# Designing an antibody against the endonuclease RusA

The target is the crossover junction endodeoxyribonuclease RusA from Hyphomicrobiales, or possibly one domain of it. RusA enzymes cut four-way DNA junctions.

Target sequence: MLKLDLPFPPSVNGLYRNGGMKKGRHRTARYKAWVREASLCVGEVHRKAMSAYSLLIVLKRPDRRMRDLGNYEKAISDLLVSHGVVRDDSDCCSLMMKWHDAMDGAGMVSSPTGASCVVSECLVIVQQEPTDRSSLS

The binder is an antibody Fv with a heavy chain (HC) and a light chain (LC), each numbered sequentially.

Starting Fv: VH: QVQLVQSGAEVKKPGASVKLSCKASGYTFTSYSMNWVRQAPGQGLEWIGRINPKSGSTSYAQKFQGRATLTADESTSTAYMELSSLRSEDTAVYFCARGSDEIYDLAFAYWGQGTLVTVSS VL: DIQMTQSPSSLSASVGDRVTITCRASQSSEGFLNWYQQKPGKAPKLLIYAAAFLQSGVPSRFSGSGSGTDFTLTISSLQPEDFATYYCQQEDDGRFTFGQGTKVEIK

Predicted starting complex, target first:
Amino acid sequence: MLKLDLPFPPSVNGLYRNGGMKKGRHRTARYKAWVREASLCVGEVHRKAMSAYSLLIVLKRPDRRMRDLGNYEKAISDLLVSHGVVRDDSDCCSLMMKWHDAMDGAGMVSSPTGASCVVSECLVIVQQEPTDRSSLS
Amino acid sequence: QVQLVQSGAEVKKPGASVKLSCKASGYTFTSYSMNWVRQAPGQGLEWIGRINPKSGSTSYAQKFQGRATLTADESTSTAYMELSSLRSEDTAVYFCARGSDEIYDLAFAYWGQGTLVTVSS
Amino acid sequence: DIQMTQSPSSLSASVGDRVTITCRASQSSEGFLNWYQQKPGKAPKLLIYAAAFLQSGVPSRFSGSGSGTDFTLTISSLQPEDFATYYCQQEDDGRFTFGQGTKVEIK
Repeated sequence: MLKLDLPFPPSVNGLYRNGGMKKGRHRTARYKAWVREASLCVGEVHRKAMSAYSLLIVLKRPDRRMRDLGNYEKAISDLLVSHGVVRDDSDCCSLMMKWHDAMDGAGMVSSPTGASCVVSECLVIVQQEPTDRSSLS
Repeated sequence: QVQLVQSGAEVKKPGASVKLSCKASGYTFTSYSMNWVRQAPGQGLEWIGRINPKSGSTSYAQKFQGRATLTADESTSTAYMELSSLRSEDTAVYFCARGSDEIYDLAFAYWGQGTLVTVSS
Repeated sequence: DIQMTQSPSSLSASVGDRVTITCRASQSSEGFLNWYQQKPGKAPKLLIYAAAFLQSGVPSRFSGSGSGTDFTLTISSLQPEDFATYYCQQEDDGRFTFGQGTKVEIK
């Protein structure tokens, strides 16, 4: 089981600009900034290349607006793949996402290297599934 | 390592109050909620309430609102539960339990050993 | 507050049996559903949190599933040390409600 504390992810609608019909989507400035900050939260201890996993994502509500919870998964899954936490997001066996307000005074956490502090607004738990979980048969 | 050590058994008469303690060690006391749960003899578990030790913020189960008071002392890393106007049905083992995560109240991963409170005439 | 109803209230099973315990909430919640094991004279022990996530140090024969109002704890191959009472717990906006418990007896 791996635990990651991340800054609040951008919505799937906020990852890329719809600019052209060609080869190019560009990452938004918000997505680039988020990836930079979130990447500081991933260390060698997390890079297990899990190949059958369950994912729990707990998000602190940033405000009172109505928000579609499912829009916040993509950035997190792509981060886990890009850092080798999991092998491929198609290997995810189950996904649970929850809104949950943090305790009053929820604090900053140190990065895995101790080089910086990150305000935790998103808890990600990655659980390795048993090999008999292969219900693909 | 996380430890929660509770105060000793209490015997009380109806109408009295009791104040139980839970001394925490092995973690940053103010970073986790502290919960209180009771269990009457032969019965199930019943959540009483929780406290955020840093802010002092509390919440209580409806049944205990007005009778239970949760407090915490940062300097001694000790949480307290006071239950007033005791009745025989308050006879139970009382547990303290810490939240599983330092930012979110997901579940209760660490429990004290329990304190028996007996209310009898 | 949400009410939690467990089924069955008790059961007897043999070592090696697959055991299934259910928990039903009176209403749906965005909060977490957790499972605890309690042996006589002991504090409860967290087994499963968020319906399906296994607590560290808990044997892999324990699993959880479910969503909405209906949840299941499964013991795939019952062991002698699994004699205990099992409780579900619903978290809802920082408030908690336990089910009434299911006693598992080993034959």

The site combines target strand residues, including K3, L56, V58, K98, L123 and I125, with a loop running from H100 to G107. All structures and binding outcomes here come from computation, and none has been measured. Each design modifies the best one so far, the incumbent, and is compared with it.

Design 1. What happens with A to N at LC position 52 and F to R at LC position 53? A52 grazes target Q127, while F53 lies against target S54, L55, L56, I125 and Q127. Prediction: the design underperforms the starting Fv in silico and cannot be placed reliably on the target. A charged arginine probably suits this largely nonpolar patch poorly, though the asparagine may contribute.

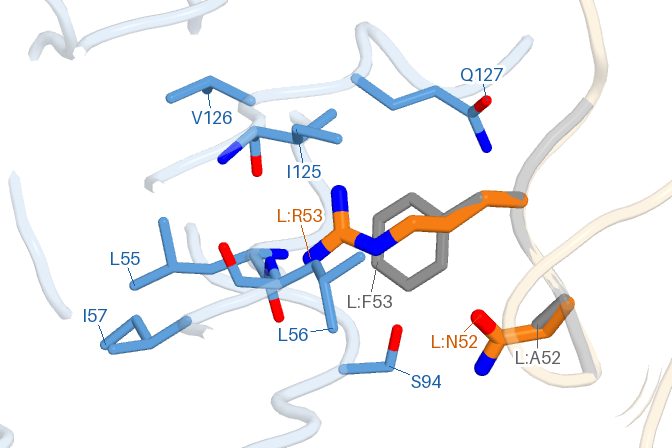
LC A52N and F53R are overlaid on the earlier pose near target L56, I125 and Q127, with old side chains gray, new ones orange and target residues blue. In every panel, a dashed line is a polar contact in that particular model; only those that persist from model to model count as bonds in the text.

Design 2. How do S to Y at HC position 31 and Y to N at HC position 104 fare? S31 brushes target M103. Y104 contacts target V58, H100, A102 and L123 and hydrogen-bonds to the backbone of E121 and C122. Prediction: the pair scores about level with the incumbent, which stays. The pose shifts, with Y31 meeting target M108 and N104 only skimming A106 and G107. HC D101 trades its salt bridge with target K3 for a backbone hydrogen bond. New contacts may offset the lost ones.

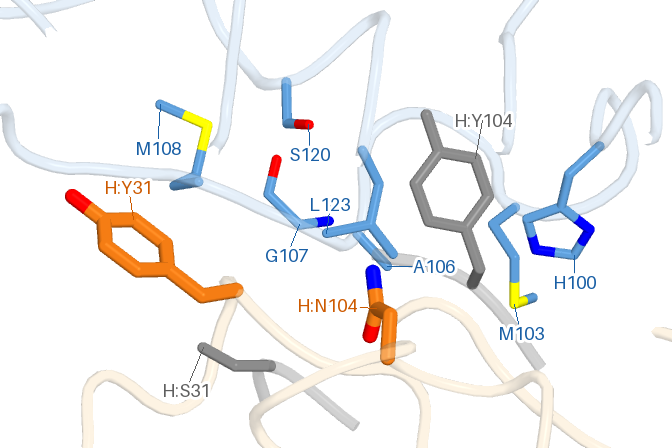
HC S31Y and Y104N are shown with target H100, M103, A106, G107, M108 and L123.

Design 3. What about I to Y at HC position 103 with L to K at LC position 54? I103 touches target A102, V109 and S120 and makes a backbone-to-backbone hydrogen bond with M103. L54 bonds through its backbone to target Q127. Prediction: this design outperforms the incumbent in silico, and both replacements carry forward. The backbone bonds survive, and Y103 now rests on target G105 and G107. Glycines leave a backbone exposed, which may suit a flat ring, but this comparison cannot separate the replacements.

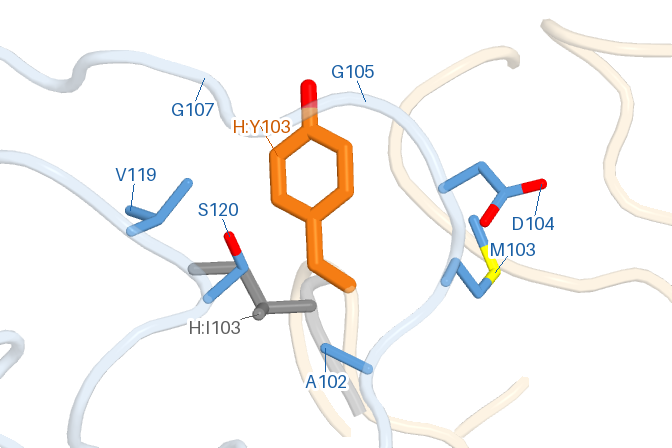
HC I103Y is shown beside target A102, M103, G105, G107 and S120.

Design 4. What does S to M at HC position 31 do? The serine has only a glancing contact with target M103. Prediction: the design ties with the incumbent, near enough, and is set aside. Methionine makes the same faint contact, suggesting that this position is peripheral.

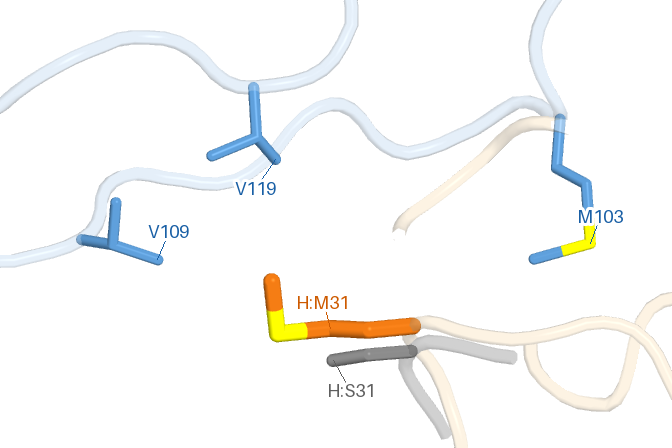
HC S31M is shown near target M103, V109 and V119.

Design 5. What follows from S to A at HC position 33 and F to L at LC position 32? S33 now just reaches target M103, and F32 sits against target V58, K98 and H100. Prediction: the design scores above the incumbent and takes its place. A33 has no consistent contact, while L32 meets target M96 and K98. LC G31 loses a backbone hydrogen bond to K98, but LC E91 gains a salt bridge with that lysine, and HC L106 gains contact with target H100. The smaller leucine may let its neighbours settle closer, although neither replacement is tested alone.

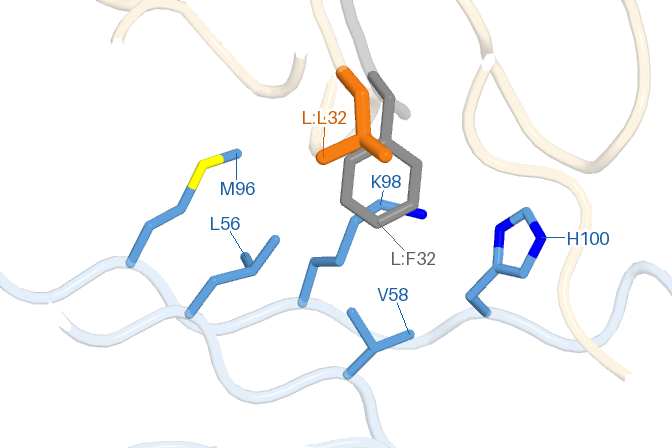
LC F32L is shown among target L56, V58, M96, K98 and H100.

Design 6. How does L to R at HC position 106 compare? The leucine nestles against target V58 and H100. Prediction: it scores far below the incumbent, and no dependable binding mode emerges. Arginine likely brings too much length and charge to a spot suited to a compact nonpolar group, with the positive target K98 nearby.

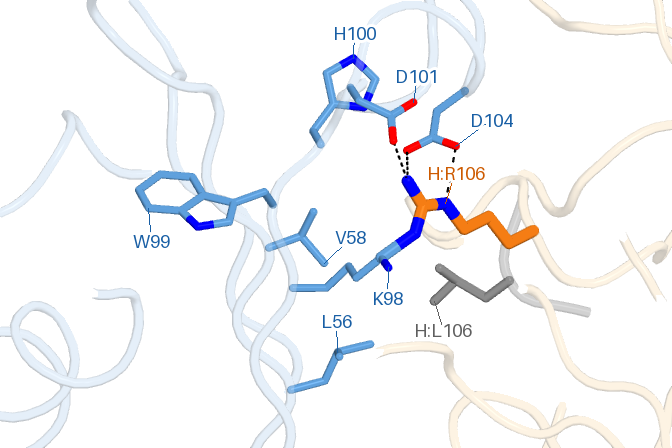
HC L106R is shown with target L56, V58, K98 and H100.

Design 7. What is the effect of Y to D at HC position 32? This tyrosine has no lasting contact with the target. Prediction: the design underperforms by a wide margin in silico. D32 merely grazes target D104 and G105, so the contacts explain little. Repulsion from D104 is possible, as is the loss of a ring that supports the antibody's own loops.

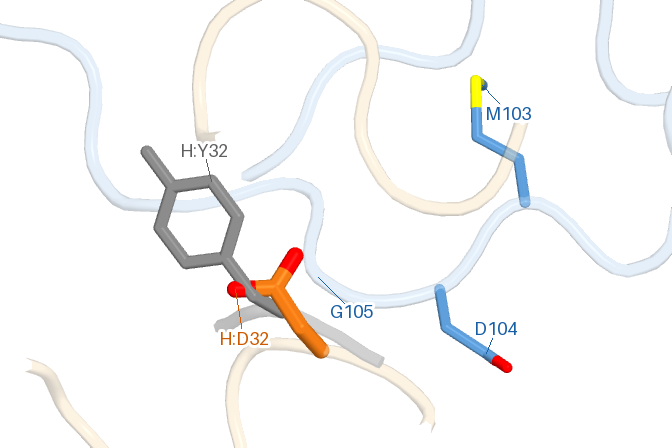
HC Y32D is shown near target M103, D104 and G105.

Design 8. What comes of E to P at HC position 102? The glutamate, in the third HC binding loop, makes no persistent target contact. Prediction: proline scores above the incumbent and is kept. It lightly touches target V109. HC Y103 gains a backbone hydrogen bond to target K60, HC Y104 leans on that same lysine, and HC A33 meets target M103, while LC A50 loses target L56. Proline restricts the backbone and may hold the loop in a shape that fits.

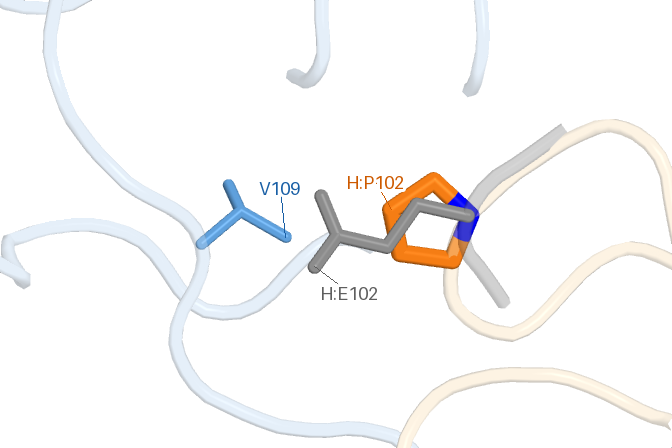
HC E102P is shown beside target V109.

Design 9. Where does G to R at LC position 31 lead? The glycine is at the very edge of contact with target K98. Prediction: the design performs about the same in silico, so glycine remains. Arginine only brushes target M96 and apparently finds no useful partner.

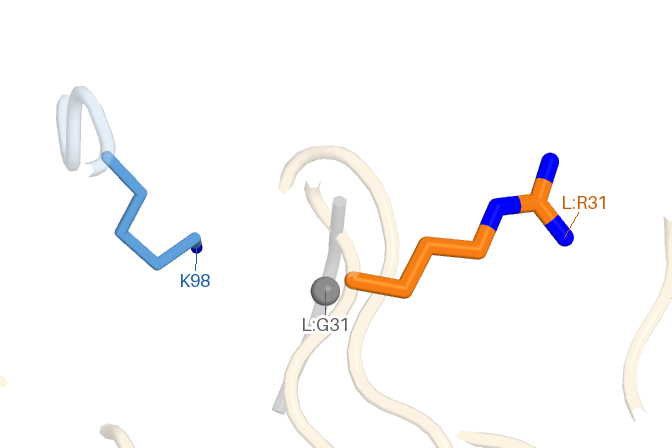
LC G31R is shown near target K98.

Design 10. What about F to R at LC position 53, paired with K to L at LC position 54? F53 covers target M1, S54, L55, L56, I125 and Q127, and the K54 backbone bonds to Q127. Prediction: the pair falls far below the incumbent, with no trustworthy placement on the target. Leucine 54 was compatible with the starting pose, whereas both designs carrying R53 lack a reliable one. Losing the phenylalanine is therefore the likelier cause, though it is never tested alone.

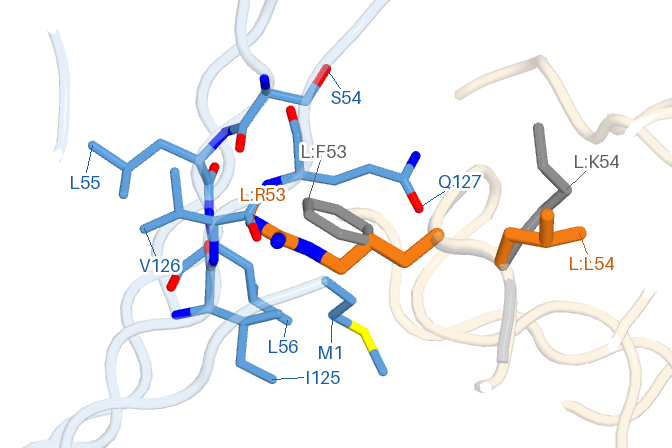
LC F53R and K54L are overlaid on the earlier pose near target M1, L56, I125 and Q127.

Design 11. What does A to Y at HC position 107 change? The alanine has no regular contact with the target. Prediction: tyrosine outperforms the incumbent in silico and carries forward. It hydrogen-bonds to target K3. The longer side chain plausibly spans a gap that alanine cannot, bringing a hydroxyl to the lysine.

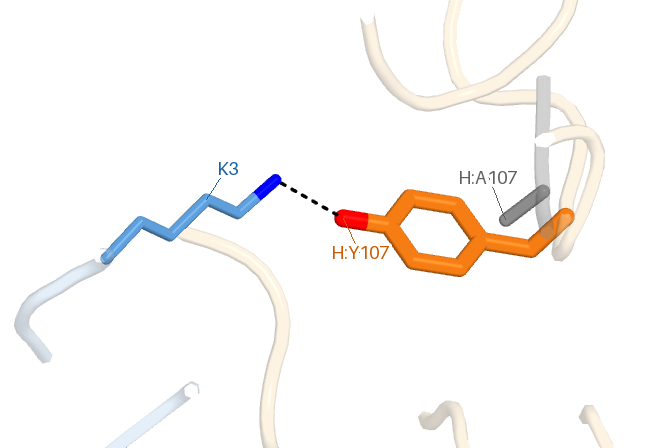
HC A107Y is shown with target K3.

Design 12. How does Y back to I at HC position 103 fare? Y103 lies along target G105, A106, G107 and V119, with a backbone hydrogen bond to K60. Prediction: the reversal scores far below the incumbent. Isoleucine touches target A102, A106 and S120 and bonds to the M103 backbone. Some contacts appear elsewhere, but HC N52 loses target M103, HC D105 loses its bond to target H100, and LC A52 loses its bond to target Q127. This single replacement shows that tyrosine matters in the current background, perhaps because its ring fits the glycine-rich loop better than a branched side chain does.

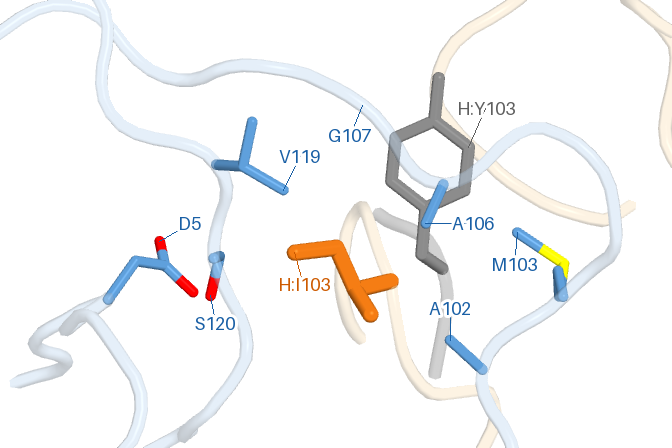
HC Y103I is shown among target A102, M103, A106, G107, V119 and S120.

Design 13. What results from N to D at HC position 52 and L to Y at LC position 32? N52 contacts target M103 and hydrogen-bonds to both the backbone and side chain of D104. L32 touches target L56, M96 and K98. Prediction: the design underperforms heavily in silico, and its position on the target is uncertain. Aspartate removes a hydrogen-bond donor and puts negative charge beside D104. Tyrosine may crowd its site, although phenylalanine was accommodated there earlier. Either or both could be responsible.

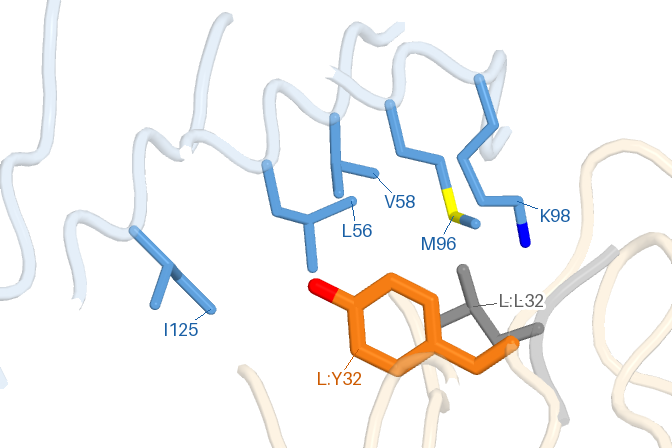
LC L32Y is overlaid on the earlier pose among target L56, V58, M96, K98 and I125.

Design 14. What happens with E to G at LC position 30? The glutamate now makes only marginal contact with target K98. Prediction: the design scores roughly even with the incumbent and is not adopted. Glycine keeps that marginal contact, so the acidic side chain seems to add little.

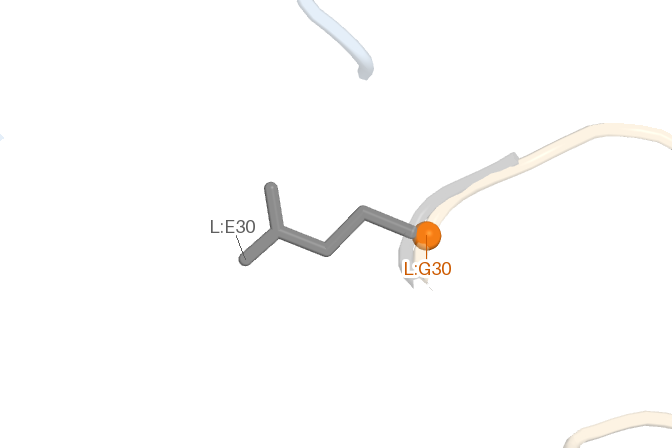
LC E30G is shown with no target residue close enough to be drawn.

The best Fv overall is design 11, which scores far above the start in silico and has a confidently modelled interface. It carries S to A at HC position 33, E to P at 102, I to Y at 103 and A to Y at 107, plus F to L at LC position 32 and L to K at 54.

Final Fv: VH: QVQLVQSGAEVKKPGASVKLSCKASGYTFTSYAMNWVRQAPGQGLEWIGRINPKSGSTSYAQKFQGRATLTADESTSTAYMELSSLRSEDTAVYFCARGSDPYYDLYFAYWGQGTLVTVSS VL: DIQMTQSPSSLSASVGDRVTITCRASQSSEGLLNWYQQKPGKAPKLLIYAAAFKQSGVPSRFSGSGSGTDFTLTISSLQPEDFATYYCQQEDDGRFTFGQGTKVEIK

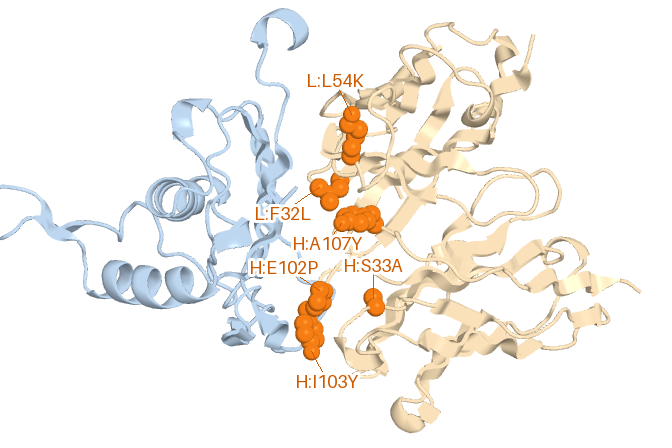
The whole final complex shows the target in pale blue and the binder in pale orange, with side chains that differ from the start as orange spheres.

For this target, the predictions favor an interface built around the third HC binding loop: proline at 102, tyrosine at 103 against the target's glycine-rich loop, leucine at 106 against target V58 and H100, and tyrosine at 107 reaching target K3. HC Y104 makes broad contact too, although a design without it holds level in a shifted pose.

Around that loop, the favored design places aromatic LC F53 over target L56 and I125, and nonpolar LC L32 against target L56, M96 and K98. Acidic HC D101 and LC E91 pair with target K3 and K98 respectively, while neutral HC N52 bonds to target D104. The replacements tried at HC 31 and LC 30 and 31 make little apparent difference.

The predictions argue against arginine at HC 106, aspartate at HC 32 and a return to isoleucine at HC 103. With less certainty, since they appear only in pairs, they also discourage arginine at LC 53 and the combination of HC D52 with LC Y32.